Student: The target is a carboxypeptidase regulatory-like domain-containing protein from Planctomycetaceae, possibly just one domain: MRQLSFLMLLNILLITGCSKGGSDAPALTSVSGVVMSKGKPMPGVNLEFRPEKSGAPSYATTNETGEFVLSYSDGREGAVPGSHTVKMIESFAPTSADGGDSPPPARPPGPPKEKTMKIEVKEDTTSMELSFD

The starting minibinder has 74 residues: SELYRLMMNFLFGYRYLSERERRRIRRKIRRAARENGLSEREVERFFRYVERYPPEYAQFYFQRLFRRFLRRRQ

This is the structural model for those sequences.
Amino acid sequence: MRQLSFLMLLNILLITGCSKGGSDAPALTSVSGVVMSKGKPMPGVNLEFRPEKSGAPSYATTNETGEFVLSYSDGREGAVPGSHTVKMIESFAPTSADGGDSPPPARPPGPPKEKTMKIEVKEDTTSMELSFD
Amino acid sequence: SELYRLMMNFLFGYRYLSERERRRIRRKIRRAARENGLSEREVERFFRYVERYPPEYAQFYFQRLFRRFLRRRQ
Repeated sequence: MRQLSFLMLLNILLITGCSKGGSDAPALTSVSGVVMSKGKPMPGVNLEFRPEKSGAPSYATTNETGEFVLSYSDGREGAVPGSHTVKMIESFAPTSADGGDSPPPARPPGPPKEKTMKIEVKEDTTSMELSFD
Repeated sequence: SELYRLMMNFLFGYRYLSERERRRIRRKIRRAARENGLSEREVERFFRYVERYPPEYAQFYFQRLFRRFLRRRQ
């Protein structure tokens, strides 16, 4: 009869052990926009939207017209809603069109420029405009 | 390309994902790799590097892998 108490204690430990991993994100929301510098669209910018609360980051690279669409770290489109720390980094890799077969170039002329800001991600955020200035 | 985007997301985002989310992106990468002719062995090696090493080291392996893959298609 004492073994029943031991098994119950073992079950409690297993439940608490599962909380260490990352949790699945809540429903993602679509995020798209453009990066501008000195009044012009800025292509080749790497974006990281890191949520301040929970969830994984979302990433994008601006295209030839400076536009981006966020992709969550697990491959789904979008980002978790809420406040994000956004990092924008000038990319030295070429932004080939889809189906591009060229590897990124390896050699920047100097350290890449970057900018950090805080952005609130709201439901269905389209036409977001970010300034690299 | 979708394959490149997925591999970059995995490389930088892996450590923030739950195990369910990690399985999702691995499955997406495996599918995209098959569609683009990247071998299963090369994909599994990429996963092991990302899971074992800091992103800056895994990025060098990924750049070499992807460069070889693109040259082979030409």

Where do they meet?

Tutor: Mostly on target loops around D24, A56 to P57 and S71 to R76, plus target strand residues R50 and Y59. The binder uses helices 1 and 2 and the loop between them. All structures and outcomes here are computed predictions, untested by experiment. We'll call the running best the parent.

Student: Round 1 is F10L. Binder F10, in helix 1, only grazes target S73. How does it stack up against the parent?

Tutor: Behind it on predicted binding. Leucine still grazes target S73 and the pose shifts, but the contacts don't explain the loss.

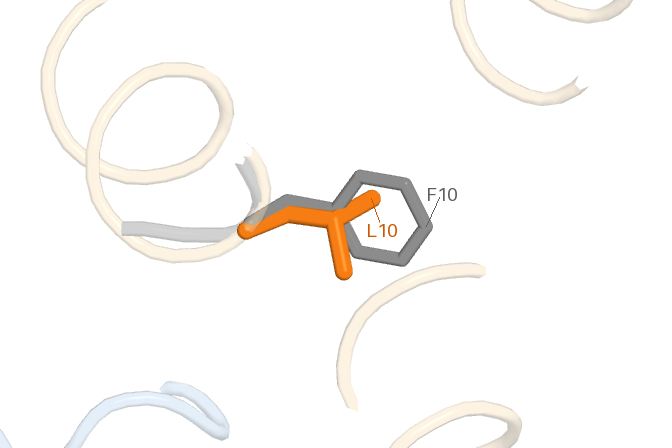
F10L, with no target residue near enough to draw; close-ups show old side chains gray, new ones orange and target residues blue. Throughout, dashed lines are the polar contacts of just the one model drawn; the text goes by what most predictions agree on, which may be fewer bonds.

Student: Round 2 is S18Q, at a loop serine resting against target S23 and D24. Can I order it without losing binding?

Tutor: No, binding is predicted to drop sharply, and no reliable pose emerges. Glutamine may be too long for this close approach to the target.

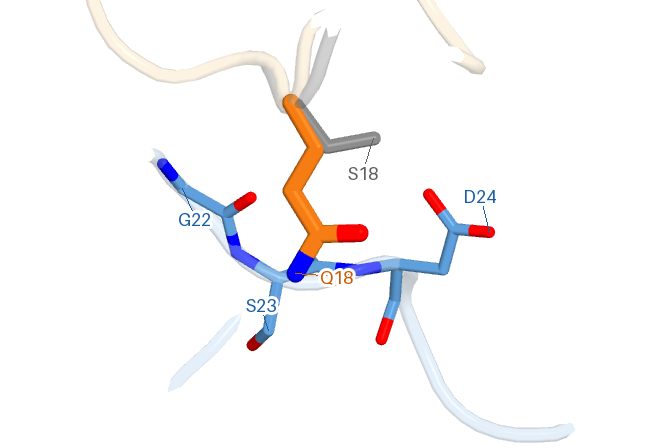
S18Q laid onto the parent's pose, beside target G22, S23 and D24.

Student: Round 3 is S18Q/E21Y/K28M. Besides that serine, it changes helix 2's E21, which contacts target D74 and salt-bridges target R76, and K28, which leans on target G75. Is binding increased, decreased or unchanged?

Tutor: Greatly decreased in the prediction, with no settled placement. S18Q alone already does that, so we learn little about the other mutations.

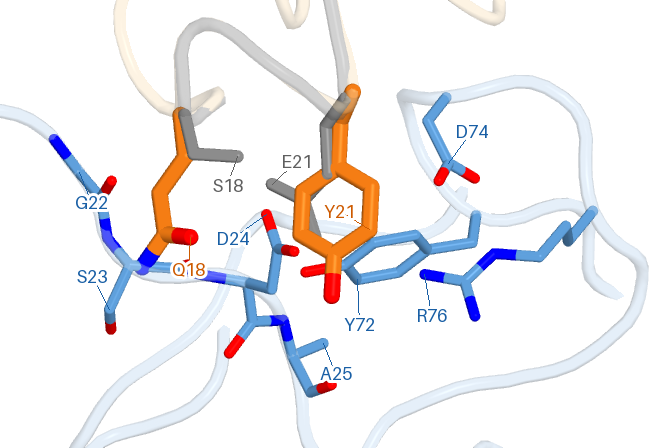
E21Y and S18Q laid onto the parent's pose, near target S23, D24, D74 and R76.

Student: Round 4 is R72A, in helix 4, where the arginine has no lasting target contact. Worth it?

Tutor: Not for binding; little change is expected, and the parent stays. The pose shifts, but alanine also sits clear of the target, which probably explains the tie.

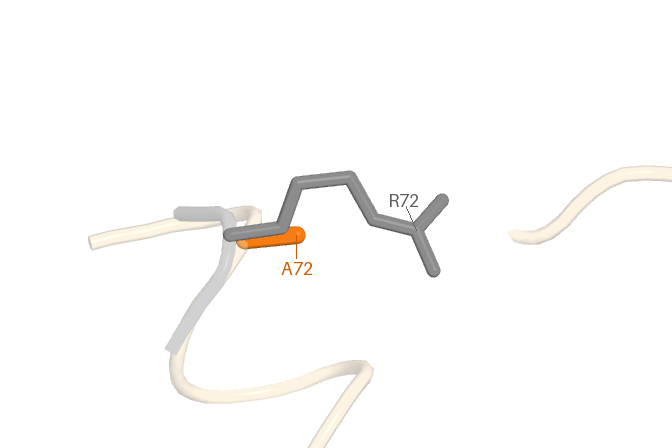
R72A, with no target residue within drawing range.

Student: Round 5 is R24H. Binder R24, in helix 2, salt-bridges target D74 and lies against the likewise positive target R76. How does it compare?

Tutor: Far behind on predicted binding, with no dependable pose. Histidine is shorter and mostly neutral, so it probably cannot maintain the salt bridge.

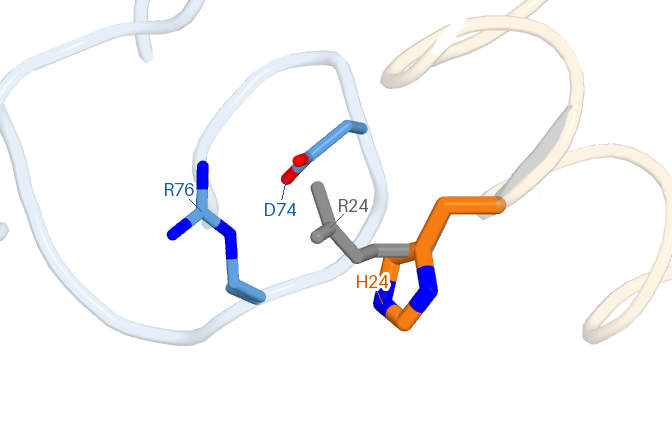
R24H laid onto the parent's pose, beside target D74 and R76.

Student: Round 6 is Y4M/Y16S/R67V. Helix 1's Y16 hydrogen-bonds to target R50 and covers target A56 and P57, while binder Y4 and R67 have no regular partners. Safe to order?

Tutor: No, expect much weaker binding. The binder has no clear placement. Serine cannot match the ring's reach or surface, making Y16S the likeliest cause, though it isn't isolated.

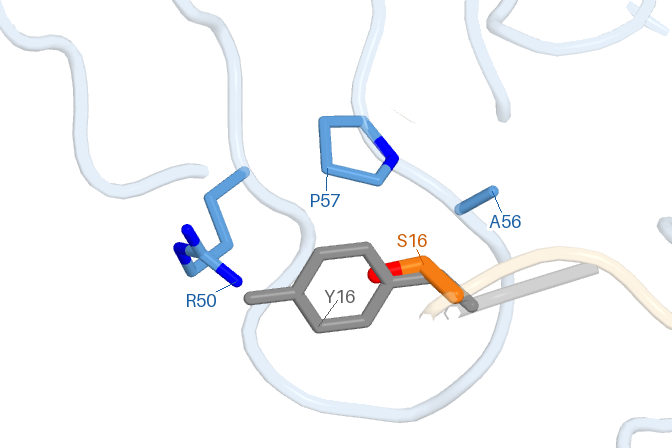
Y16S laid onto the parent's pose, near target R50, A56 and P57.

Student: Round 7 is N9D/I25T/R67K. Helix 1's N9 hydrogen-bonds to target S71 and the backbone of target Y72, helix 2's I25 touches target D74, and helix 4's R67 is unengaged. How would you classify the effect?

Tutor: A large predicted decrease, without a trustworthy pose. Aspartate lacks asparagine's side-chain hydrogen-bond donor, which may matter, but three simultaneous mutations leave the cause open.

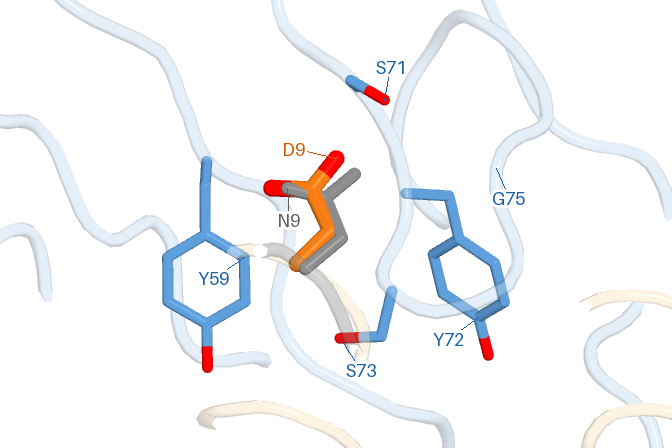
N9D laid onto the parent's pose, near target Y59, S71, Y72 and S73.

Student: Round 8 is F12L/F60R/R73Q. Helix 1's F12 lies against target Y59 and hydrogen-bonds to it through its own backbone. Helix 4's F60 and R73 are off the interface. Worth trying?

Tutor: Probably, yes. A gain in binding is predicted, and this becomes the parent. Leucine keeps both interactions, binder E21 gains a hydrogen bond to target Y72, and binder R15 no longer sits close to the positive target R50. Those adjustments may help, but no single mutation can take the credit.

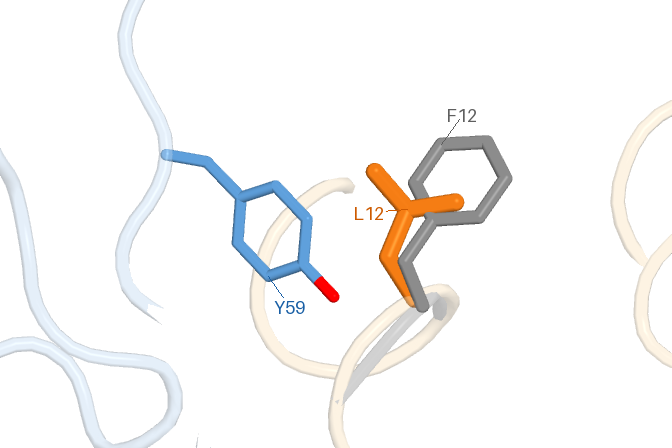
F12L beside target Y59.

Student: Round 9 is V43A, in helix 3, with no persistent target contact. How does it stack up?

Tutor: Ahead on predicted binding, so it carries forward. Alanine stays off the interface, but binder F62, Q63 and L70 now meet target A93, P94 and S96 respectively, while binder E21 loses its bond to target Y72. Perhaps the smaller side chain lets helix 4 settle differently.

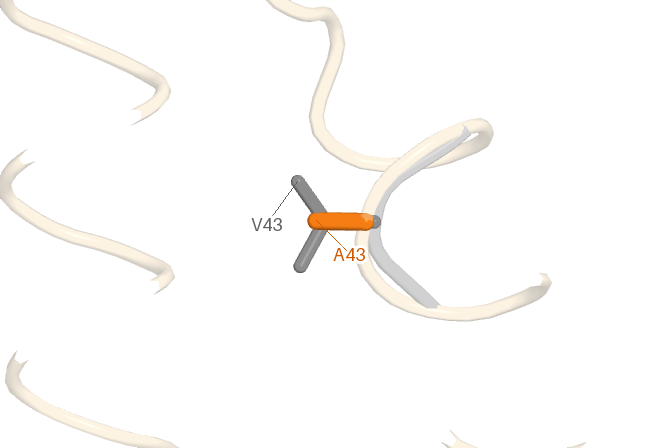
V43A, with no target residue near enough to show.

Student: Round 10 is Y4F/R5K/L12F, all in helix 1. Binder Y4 now hydrogen-bonds to target S91 and touches target A93, binder R5 meets target S71, and binder L12 contacts target Y59 and F92. Can I order it without worry?

Tutor: No, predicted binding drops. Binder positions 4 and 5 disengage, position 12 keeps target Y59 but loses target F92, and helix 4 sheds contacts with target F92 and A93. A looser hold on that stretch is a plausible shared cause.

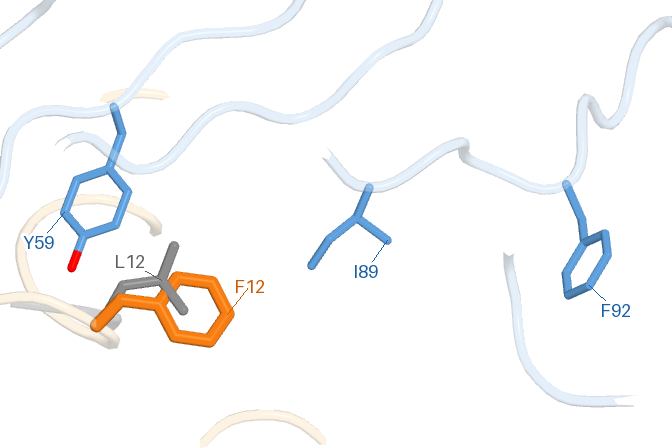
L12F with target Y59, I89 and F92.

Student: Round 11 is Y4E/E21V/Q63K. Binder Y4 meets target S91 and A93, and binder E21 pairs with target R76. Helix 4's Q63 lies along target F92 to P94, hydrogen-bonding to the backbone. Which way does binding go?

Tutor: Steeply down, by prediction, with no credible pose. Valine cannot form the salt bridge, but all three mutations alter contacting residues, so any could contribute.

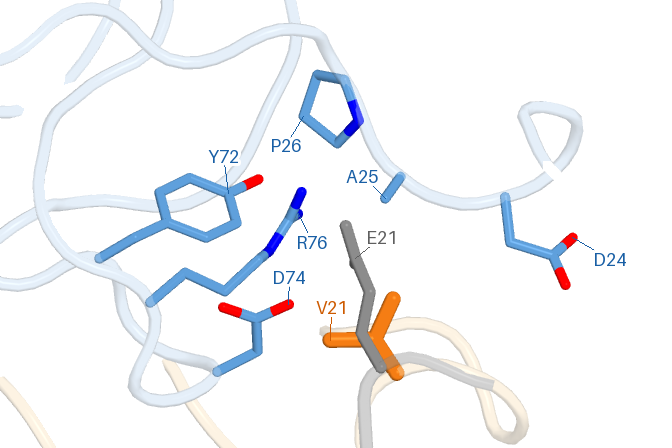
E21V laid onto the parent's pose, near target D24, Y72, D74 and R76.

Student: Round 12 is Y4M/R24N/R71Y. Along with that same tyrosine, it replaces binder R24, which bridges to target D74, and helix 4's R71, which touches target A97. Worth it?

Tutor: Probably not; binding is predicted to fall. None of the new residues holds a target contact. Binder R5 and K28 gain hydrogen bonds to the backbone of target G75 and D74 respectively, apparently too little to compensate.

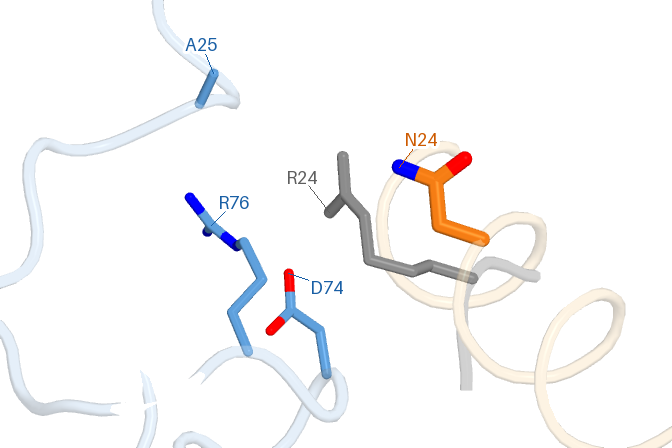
R24N with target A25, D74 and R76.

Student: Round 13 is R20K/E21A/F62L. Helix 2's R20 brushes target D24, binder E21 pairs with target R76, and binder F62 rests on target A93. Where does it stand against the parent?

Tutor: Far behind in modelled binding, with its placement uncertain. Removing the glutamate is again a reasonable suspect, although the accompanying mutations cloud that inference.

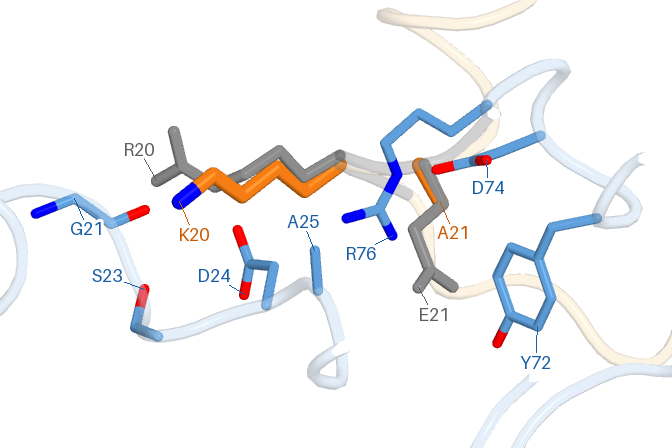
E21A and R20K laid onto the parent's pose, near target D24, Y72, D74 and R76.

Student: Round 14 is E21P alone, replacing that glutamate beside target D74 and R76. Is it safe to order?

Tutor: No, a large loss of binding is expected, and no pose is convincing. Proline removes the charge and may distort helix 2, and those effects can't be separated here.

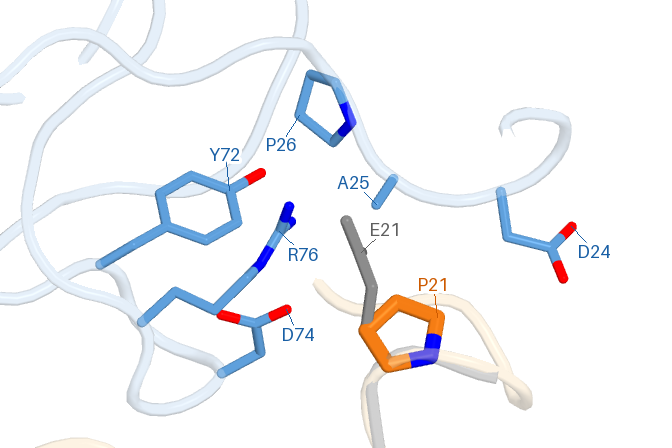
E21P laid onto the parent's pose, near target D24, Y72, D74 and R76.

Student: Round 15 is R20G/I25T/Q59K. Binder R20 skims target D24, binder I25 rests on target D74, and helix 4's Q59 touches target F92. Increased, decreased or unchanged?

Tutor: Predicted binding is increased, making this the parent. Glycine still skims target D24, threonine keeps target D74, and lysine has no steady partner. The pose shifts: binder F10 forms a backbone-to-backbone hydrogen bond with target S73, while binder N9 reaches target Y59 and now bonds to the backbone of target S71. Binder Y4 leaves target A93.

A better fit along the target loop's backbone may explain the gain, though no mutation is isolated. Since I25T is tolerated here, it looks less suspect in round 7.

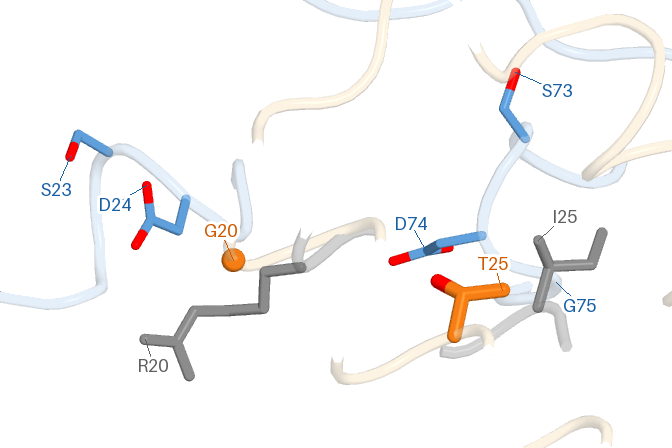
R20G and I25T with target S23, D24, S73, D74 and G75.

Student: Round 16 is F10E/R24N/T25G. Binder F10 makes that backbone bond, binder R24 now only brushes target D24 and A25, and binder T25 meets target D74. Worth making?

Tutor: Probably not; binding is predicted to fall heavily, leaving no reliable pose. Glycine may loosen helix 2, and glutamate may be unwelcome near target D74, but their shares are unknown.

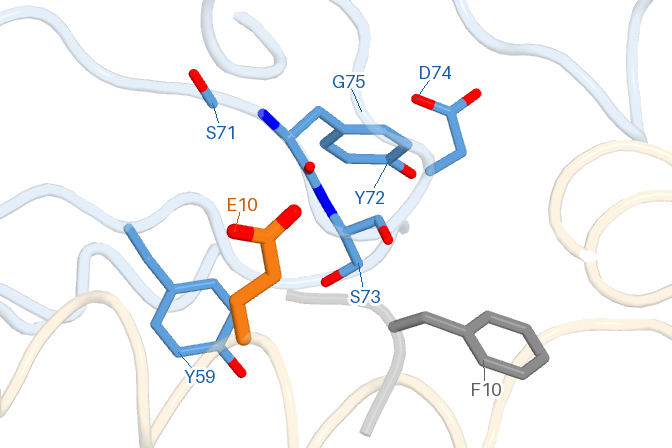
F10E laid onto the parent's pose, near target Y59 and S71 to G75.

Student: Round 17 is L12A/Y16L/T25V. Binder L12 sits on target Y59, binder Y16 engages target R50, A56 and P57, and binder T25 touches target D74. How does it compare?

Tutor: Far behind on predicted binding, without a clear pose. Alanine offers less packing surface and leucine lacks tyrosine's hydroxyl. That fits round 6, although neither round isolates binder Y16.

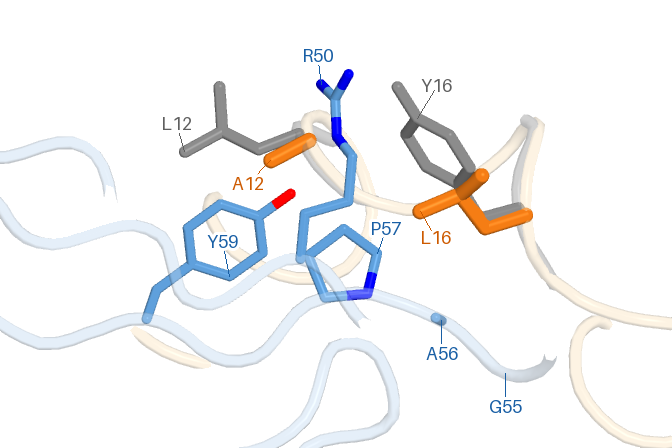
Y16L and L12A laid onto the parent's pose, near target R50, A56, P57 and Y59.

Student: Round 18 is N9D alone. Binder N9 nestles against target Y59 and S73 and hydrogen-bonds to the backbone of target S71 and Y72. Can I order it without losing binding?

Tutor: No, predicted binding falls steeply, and the pose is unresolved. Aspartate is about the same size, so chemistry is the likely reason: its side chain cannot donate hydrogen bonds, and it brings a negative charge into a snug site. This could also account for round 7.

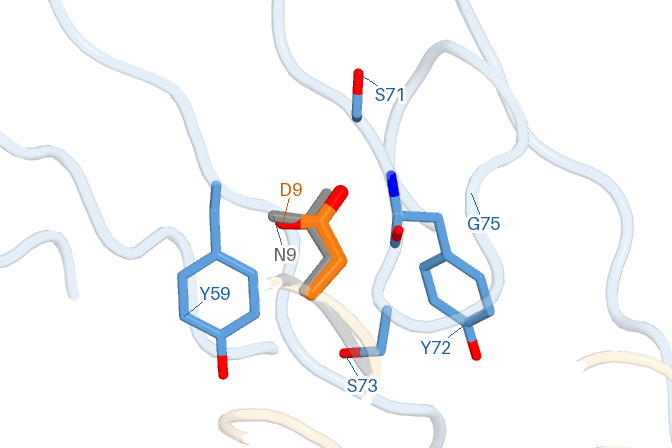
N9D laid onto the parent's pose, beside target Y59, S71, Y72 and S73.

Student: Round 19 is E21W. Binder E21 now lies against target D24 and A25, near target D74, and hydrogen-bonds to target Y72. How would you classify it?

Tutor: Strongly decreased in predicted binding. The binder adopts a different pose, with tryptophan only glancing off target N46 and Y59. The bulky ring probably cannot fit the glutamate's niche or replace its polar contact.

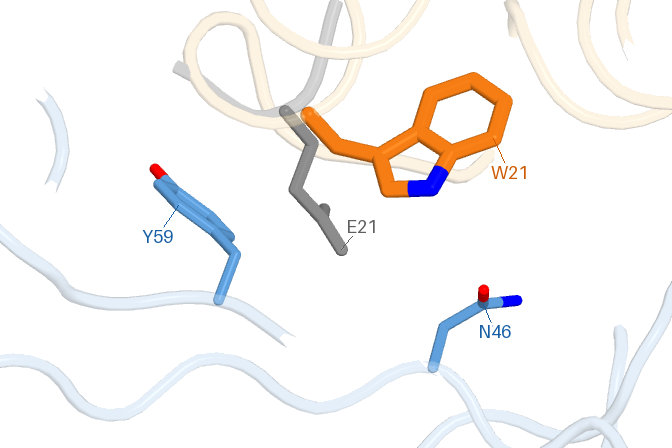
E21W with target N46 and Y59.

Student: Which design comes out best overall?

Tutor: The round 15 design, carrying F12L/R20G/I25T/V43A/Q59K/F60R/R73Q. It is predicted to bind far better than the start, with a confidently modelled interface: SELYRLMMNFLLGYRYLSEGERRRTRRKIRRAARENGLSEREAERFFRYVERYPPEYAKRYFQRLFRRFLRRQQ

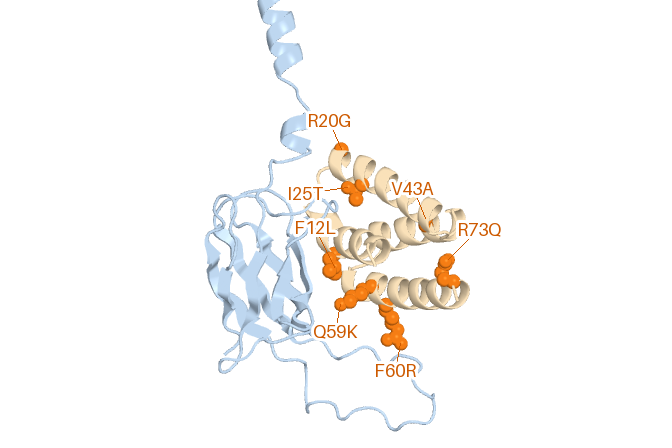
The final complex, with the target pale blue, the binder pale orange and side chains changed from the start as orange spheres.

Student: So what does this target want from a binder?

Tutor: The predictions favor hydrogen bonds along the backbone of target S71 to G75, supplied by binder R5, N9, K28 and the backbone of F10. In helix 1, they favor a neutral amide at 9, phenylalanine over leucine at 10, and probably a hydrophobic residue at 12 against target Y59 and tyrosine at 16 against target R50, A56 and P57. Further along the binder, they favor a small polar serine at 18 beside target D24 and glutamate at 21 for target Y72, with threonine accepted at 25.

They argue against aspartate at binder position 9, glutamine at 18, and proline or tryptophan at 21. Arginine at 24 also looks worth keeping wherever it bridges to target D74.